# Mutational analysis of a minibinder against an Inovirus Gp2 family protein

The target was an Inovirus Gp2 family protein from Gammaproteobacteria.

Target sequence: MVSLDGMMLSINADERRGCYLEVLAALKQQMDAMLSHYARVLFVRLDIRQHEYSGDNAAMSDFCRKMKKRLGRQYKTSRIAYLWVRELEKAKKQHYHLILMLDGHKVRHPSKVIQMAEEIAAGWDWPRPYTPKNCYYMLERGKPEIYAQAFERGSYLAKERGKGYKAATANNYGRSVIRPCINQGGIRYGEV

Starting sequence of the 63-residue minibinder: MKKKPDPKLGDALFDLTDLVRKYRNTDKKKYKKVKKILKKTVKENSEYISERLKELYNKLISQ

In silico complex, binder last:
Amino acid sequence: MVSLDGMMLSINADERRGCYLEVLAALKQQMDAMLSHYARVLFVRLDIRQHEYSGDNAAMSDFCRKMKKRLGRQYKTSRIAYLWVRELEKAKKQHYHLILMLDGHKVRHPSKVIQMAEEIAAGWDWPRPYTPKNCYYMLERGKPEIYAQAFERGSYLAKERGKGYKAATANNYGRSVIRPCINQGGIRYGEV
Amino acid sequence: MKKKPDPKLGDALFDLTDLVRKYRNTDKKKYKKVKKILKKTVKENSEYISERLKELYNKLISQ
């Protein structure tokens, strides 16, 4: 359990071991920002792998940009949140745990999101993206149980960082900077 | 020998697949037209497109 913004949230890790509080805070901030704009938010988990070691995250940034452009065209939506965390697999091959969040009124199921990710990966000669079990949630204002499940699921990203972050901790995650909707009066989700 | 794709080809293929998805349930006439264009573009540029990506396009077209 961790406390963020006065909410007690379950995490998928030992609280004192292997969790980046910065990553957990970023996840919560982006979940809350998206829910400040939309009553429903589709939360999607993907794992993106690359064949060759890279010393930076430029290719992952390009992946996110291409995904946002394609989803924006497909669904006529521009406000798309993301959070990714990088880790090295065996043989120094990086992989990324990615969370995407989209307007849940326009994107109701992750199937096209997954297909677009597979197409980009195939075009760039990357391994097929992996979709874990229970890879999506439909967040809703006023349904704190779904919010808590999604946050706990996303907390796995912070757990993996603690065990393998030694070599590049400062550059081990990336996030969107979606700002909360000011006209919503700073609504706190899970309180309604 | 790995052929280098034109970056504009990759973007064009993504645009076409996105249009196929857009029209599949909204405009059957445009859907059939865009599917035909995608199929032709893949065929004409086959040497610049990976087999894995061709399989994904073929799956999309067959649905």

All structures and binding outcomes described here were predicted computationally, and none was measured.

(1) The first mutant carried tryptophan in place of Arg52 and phenylalanine in place of Leu56, both in binder helix 3. Predicted binding was weaker, and the starting sequence remained the working design. Arg52 had rested against target Ala122 and hydrogen-bonded to the backbone of Trp126, while Leu56 lay against target Glu118 and Glu119. The mutant could not be placed reliably, and the effects of the two aromatic rings could not be separated.

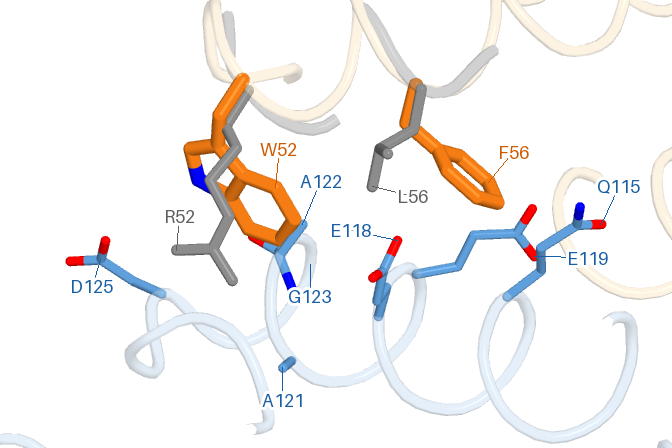
Tryptophan in place of Arg52 and phenylalanine in place of Leu56, overlaid on the earlier pose near target Glu118, Glu119 and Ala122, with old side chains gray, new ones orange and target residues blue. Here and below, any dashes link polar atoms that lie close in one sampled model; the description keeps to bonds found in a majority of the models.

(2) Histidine in place of Leu53, also in helix 3, was predicted to impair binding and was set aside. The leucine had contacted target Glu119 and Ala122, whereas the mutant had no dependable binding geometry. A bulky, polar ring may fit poorly against the small, nonpolar Ala122.

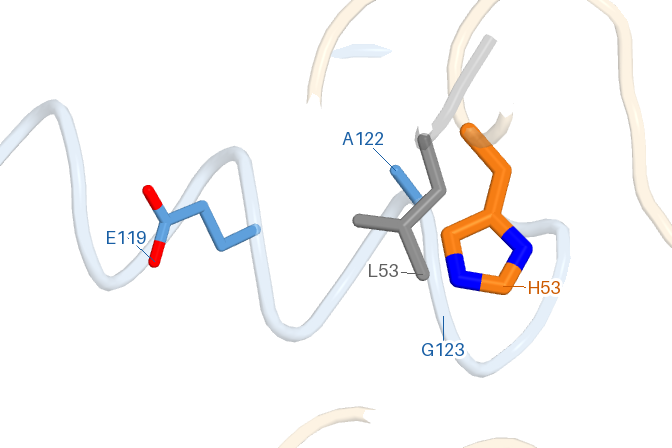
Histidine in place of Leu53, beside target Glu119, Ala122 and Gly123.

(3) With glycine in place of Phe14 in helix 1 and tryptophan in place of Ser50 in a loop, computed binding went down, and neither was kept. Phe14 had lain against target Arg70, Glu119 and Ile120, and Ser50 had hydrogen-bonded to the target backbone at Ala122. No trustworthy complex emerged. Loss of the broad aromatic contact was a plausible cause, although the large tryptophan could also have interfered.

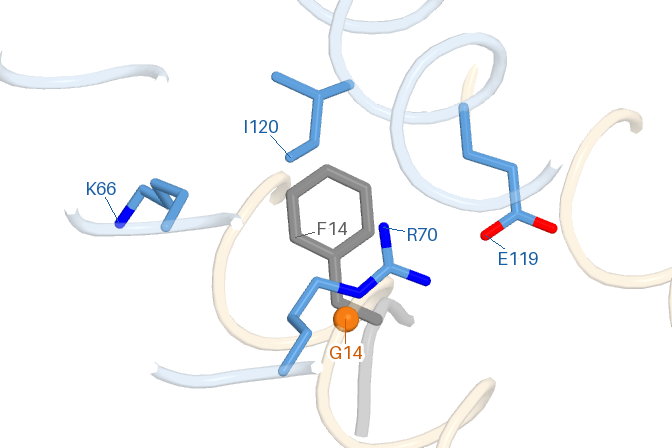
Glycine in place of Phe14, overlaid on the earlier pose near target Lys66, Arg70, Glu119 and Ile120.

(4) Asparagine in place of Leu53, combined with histidine in place of Leu56, reduced predicted binding, so the working design was unchanged. Between them, the leucines had covered target Glu118, Glu119 and Ala122. Polar replacements may pack less well on the aliphatic parts of these residues, but the mutant's position was too uncertain to show this.

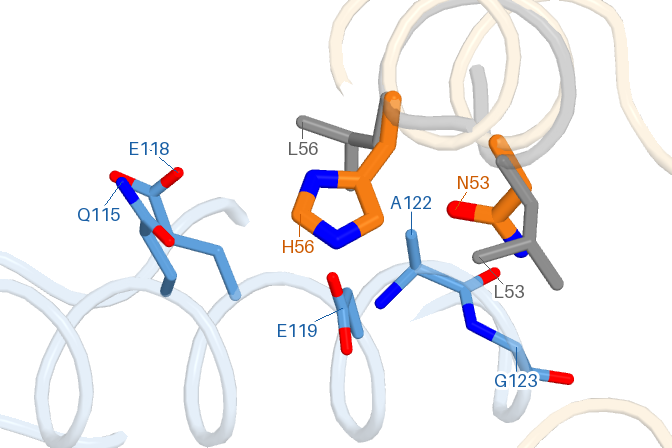
Asparagine in place of Leu53 and histidine in place of Leu56, overlaid on the earlier pose near target Glu118, Glu119 and Ala122.

(5) The next mutant had isoleucine in place of Gly10 and glutamate in place of Lys22, both in helix 1. Predicted binding was much stronger, and this became the working design. Gly10 had made no consistent contact, whereas Ile10 reached target Gly123. At binder position 22, a positive charge close to target Lys76 gave way to a salt bridge with it. Elsewhere, binder Asp18 gained a salt bridge to target Arg73 and binder Arg21 met target Gln74, while binder Thr17 lost its hydrogen bond to target Arg70. Added packing and better charge matching could both have contributed.

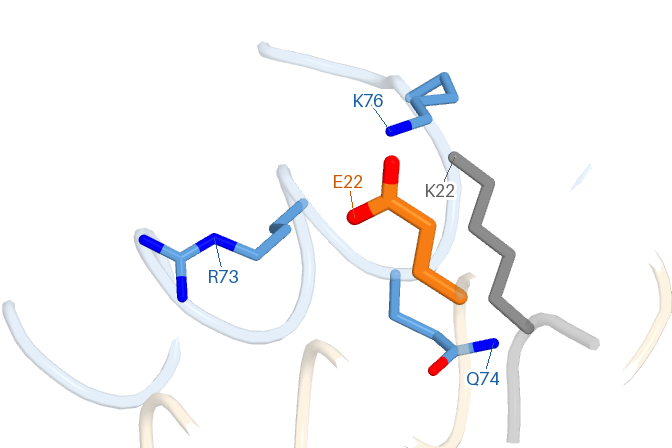
Glutamate in place of Lys22, with target Arg73, Gln74 and Lys76.

(6) Valine in place of Phe14, together with asparagine in place of Leu53, was predicted to impair binding severely, and both were discarded. Phe14 had spanned target Lys66, Arg70, Glu119 and Ile120, a surface probably too wide for valine, and Leu53 had adjoined target Glu119 and Ala122. The mutant's placement was uncertain, and neither mutation could be blamed alone.

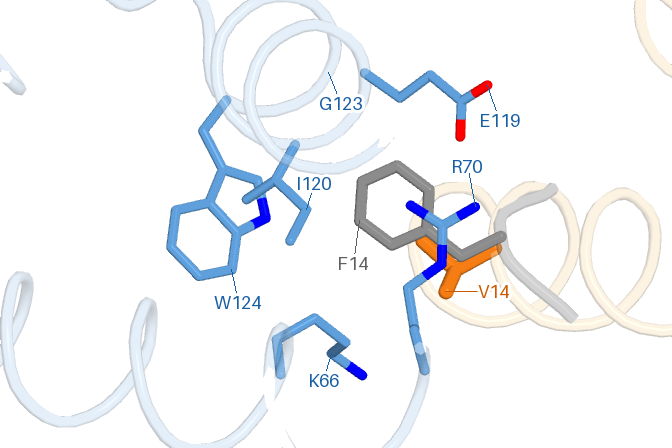
Valine in place of Phe14, overlaid on the earlier pose near target Lys66, Arg70, Glu119 and Ile120.

(7) Alanine in place of Leu53 improved predicted binding and was carried forward. The smaller side chain kept the contact with target Ala122 and gave up that with Glu119. Binder Phe14 exchanged target Glu119 for Gly123 and Trp124, binder Ser50 gained contact with target Asp125, and binder Arg21 left target Gln74. These shifts suggested that a compact, nonpolar residue let neighbouring parts of the binder settle more closely onto the target.

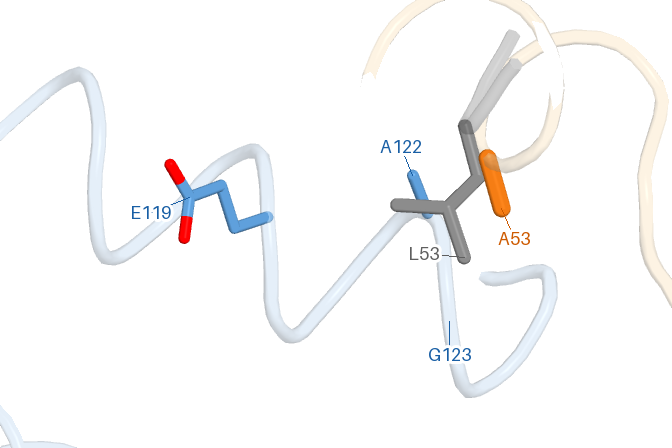
Alanine in place of Leu53, beside target Glu119, Ala122 and Gly123.

(8) With leucine in place of Arg52, computed binding went down sharply, and arginine was retained. It had formed a salt bridge with target Glu118, hydrogen-bonded to the backbone of Trp126, and lain against Ala122 and Arg128, despite sharing the latter's charge. Leucine can supply neither polar interaction, which may explain why no reliable complex was obtained.

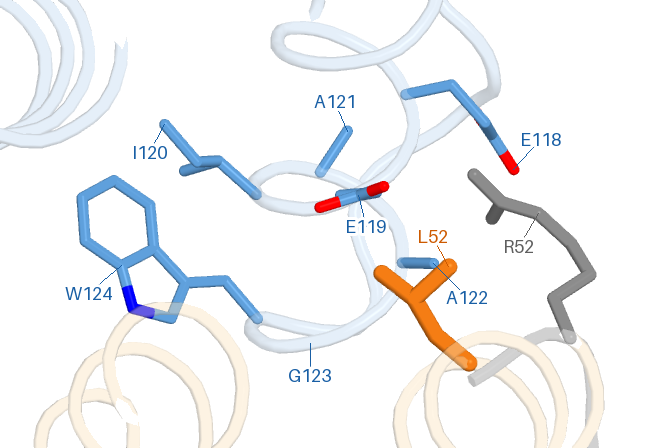
Leucine in place of Arg52, overlaid on the earlier pose near target Glu118, Ala121 and Ala122.

(9) Glycine in place of Asp18, in helix 1, gave weaker predicted binding and was not adopted. The aspartate had formed a salt bridge with target Arg70 and leaned on Arg73, whereas glycine only grazed Arg70. Binder Phe14 also shifted, losing target Gly123 and Trp124 while gaining Lys69 and a backbone hydrogen bond to Arg70, and binder Asp11 approached the like-charged target Asp62. The missing salt bridge had probably helped to position the helix.

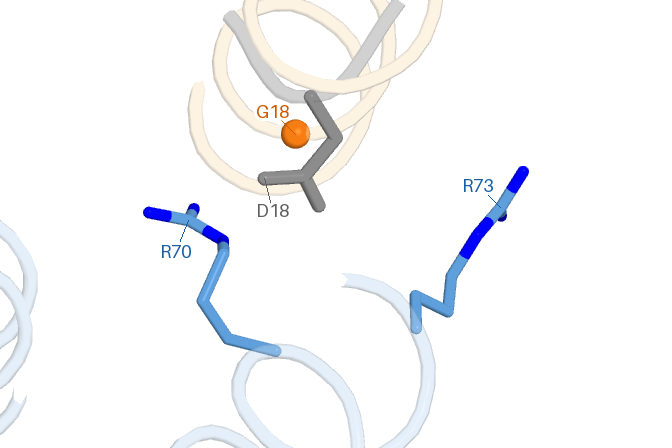
Glycine in place of Asp18, opposite target Arg70 and Arg73.

(10) Glycine in place of Ile10 restored the starting residue. Predicted binding was greatly reduced, so isoleucine stayed. Its contacts with target Gly123 and Trp124 vanished, binder Ser50 lost target Asp125, and binder Phe14 returned to target Glu119. This single mutation implied that position 10 had contributed to the gain in the fifth mutant, through packing, through replacing a helix-destabilizing glycine, or both.

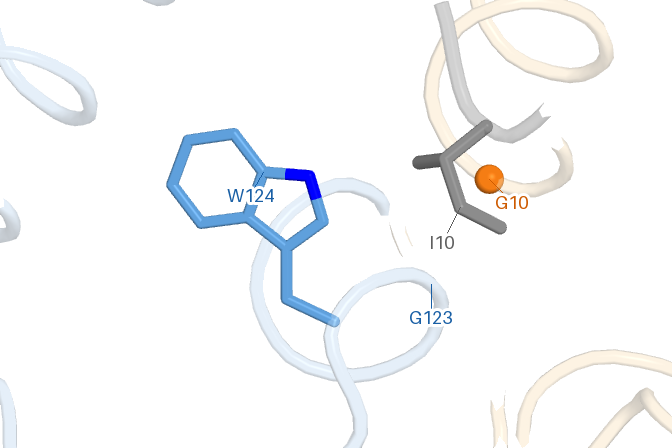
Glycine in place of Ile10, near target Gly123 and Trp124.

(11) Alanine in place of Ile10 left predicted binding essentially unchanged, and the working design kept isoleucine. Alanine made only glancing contact with target Gly123 and Trp124, where isoleucine had sat more fully. Extensive packing therefore seemed unnecessary here, and a methyl group on a residue that favours helices appeared to suffice.

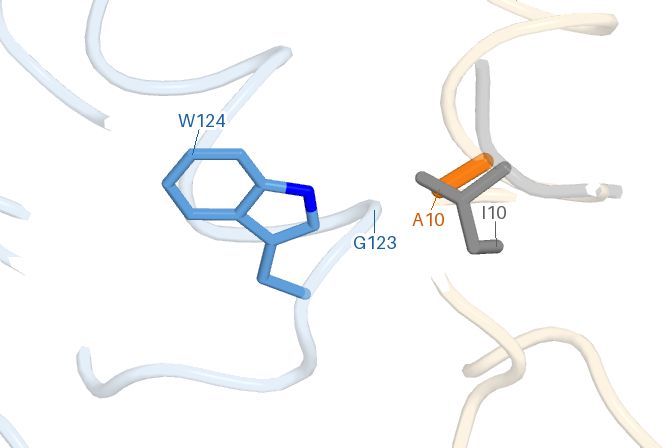
Alanine in place of Ile10, near target Gly123 and Trp124.

(12) With aspartate in place of Glu22 and proline in place of Ser50, computed binding went up, and both entered the working design. Glu22 had by then paired with target Arg73, and aspartate preserved that salt bridge. Proline stayed against target Asp125 but lacked the serine's hydrogen bond to the backbone of Ala122. The contacts thus did not explain the gain. Proline may have stiffened the loop, but neither mutation was tested alone.

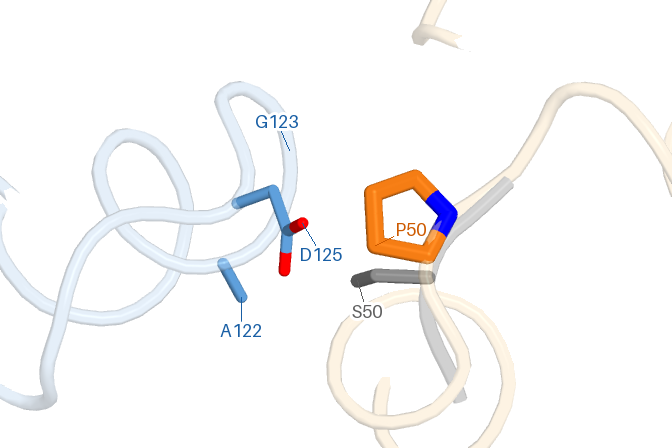
Proline in place of Ser50, beside target Ala122, Gly123 and Asp125.

(13) A mutant with glutamate in place of both Arg21 in helix 1 and Leu56 in helix 3 had far weaker predicted binding and was dropped. Arg21, though close to the positive target Arg70, had formed a salt bridge with Glu119, while Glu21 merely brushed target Gln74. Glu56 hydrogen-bonded to target Gln115 but brought negative charge beside Glu118 and Glu119, where leucine had rested. Both mutations appeared to worsen the match with this acidic patch.

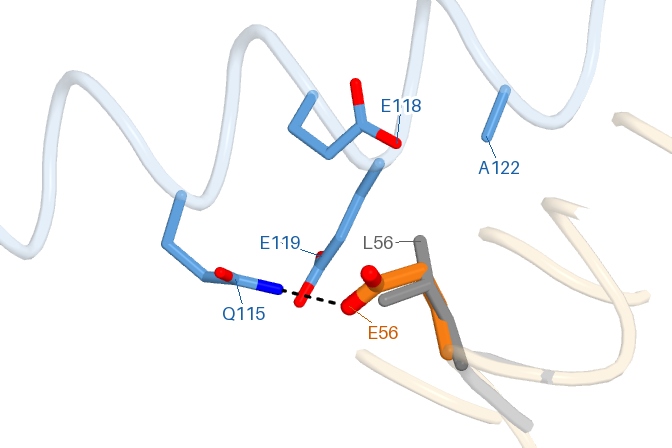
Glutamate in place of Leu56, with target Gln115, Glu118, Glu119 and Ala122.

(14) Isoleucine in place of Asp18 was predicted to impair binding greatly, and aspartate was kept. Contact with target Gln74 replaced the salt bridge to Arg70 and the packing against Arg73, and binder Phe14 lost target Lys66, Gly123 and Trp124. New salt bridges from binder Asp11 and Asp15 to target Arg70 and Arg73, respectively, evidently did not compensate. As with glycine, removing this charge seemed to unseat the nearby aromatic ring.

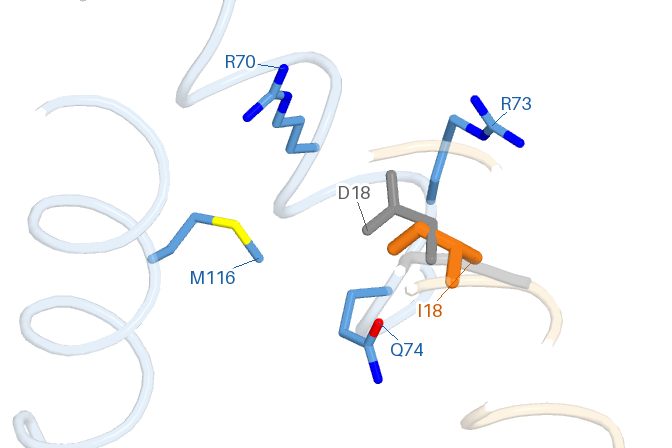
Isoleucine in place of Asp18, with target Arg70, Arg73, Gln74 and Met116.

(15) Glutamine in place of Asp11 in helix 1 was paired with phenylalanine in place of Leu56. Computed binding went down steeply, and neither was carried forward. The salt bridge from Asp11 to target Lys66 dwindled to a marginal contact. Phe56 kept the leucine's contacts and added target Ala122, but binder Arg52 lost its salt bridge to target Glu118. Helix 1 also rearranged: Ile10 and Asp18 left target Gly123 and Arg73, respectively, although Thr17, Asp18 and Asp22 gained other interactions. Either the lost charge or the added bulk could have been responsible.

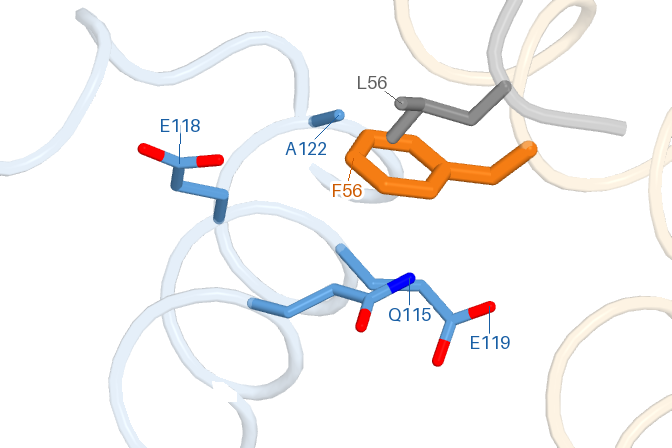
Phenylalanine in place of Leu56, with target Gln115, Glu118, Glu119 and Ala122.

(16) Tyrosine in place of Phe14 reduced predicted binding, and the working design stood. The ring still lay against target Lys66, Arg70 and Ile120, and a hydrogen bond formed to the Ile120 backbone. However, contacts with target Gly123 and Trp124 were lost, as was the hydrogen bond from the binder backbone to Arg70. Accommodating the hydroxyl group apparently cost more than its new bond returned.

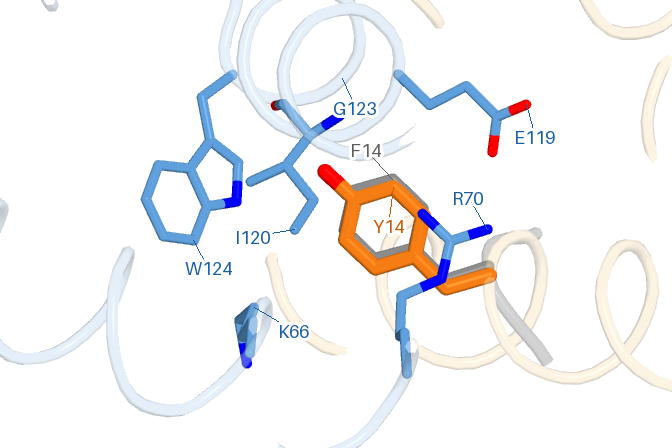
Tyrosine in place of Phe14, among target Lys66, Arg70, Ile120, Gly123 and Trp124.

(17) With asparagine in place of Ile10 and serine in place of Pro50, predicted binding was much weaker, and the mutant was rejected. Ile10 had contacted target Gly123 and Pro50 target Asp125, but the new residues could not be located with confidence. Since earlier working designs had tolerated serine, suspicion fell more on asparagine, which is polar and a poor helix former, though its effect was not isolated.

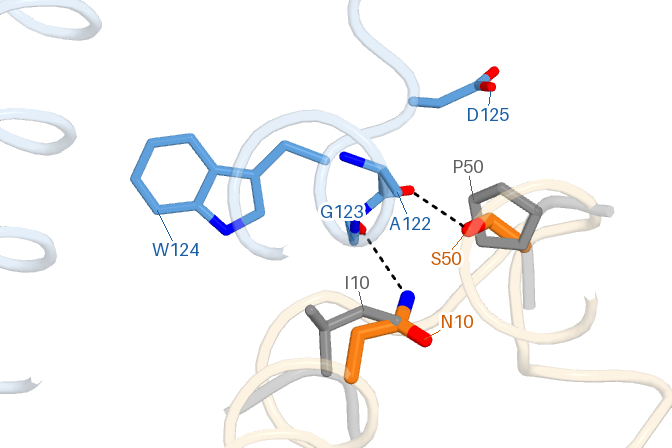
Asparagine in place of Ile10 and serine in place of Pro50, near target Gly123, Trp124 and Asp125.

The best design overall was the twelfth mutant, with a confidently modelled interface and far stronger predicted binding than the start. It carried isoleucine in place of Gly10, aspartate in place of Lys22, proline in place of Ser50 and alanine in place of Leu53.

Final sequence: MKKKPDPKLIDALFDLTDLVRDYRNTDKKKYKKVKKILKKTVKENSEYIPERAKELYNKLISQ

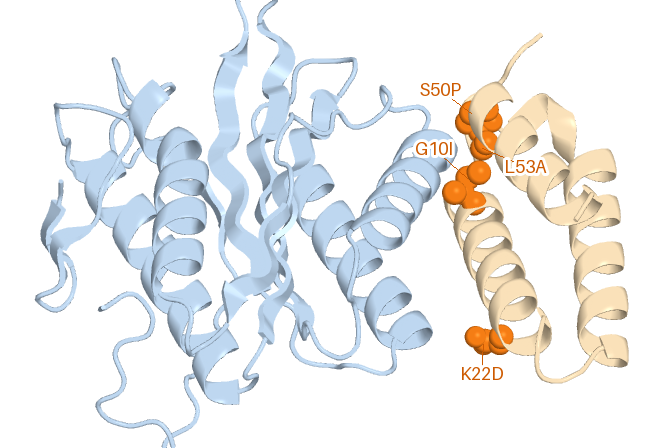
The whole final complex, with the target pale blue, the binder pale orange and side chains that differ from the start shown as orange spheres.

Taken together, the predictions favoured a nonpolar centre flanked by complementary charges. On binder helix 1, they preferred phenylalanine at position 14, spanning target Lys66, Arg70, Ile120, Gly123 and Trp124, and isoleucine or alanine at position 10. Acidic residues at binder positions 11, 18 and 22 matched target Lys66, Arg70 and Arg73, with the clearest evidence for Asp18, while binder Arg21 paired with target Glu119. On helix 3, they favoured arginine at 52 for its bonds to target Glu118 and the Trp126 backbone, a small alanine at 53 against target Ala122, and leucine at 56. Support for that leucine, and for proline at loop position 50, came only from double mutants.

The predictions disfavoured glycine at binder position 10, an added hydroxyl at 14, loss of charge at 18 or 52, and a polar ring at 53. Less directly, they also argued against placing acidic side chains opposite target Glu118 and Glu119.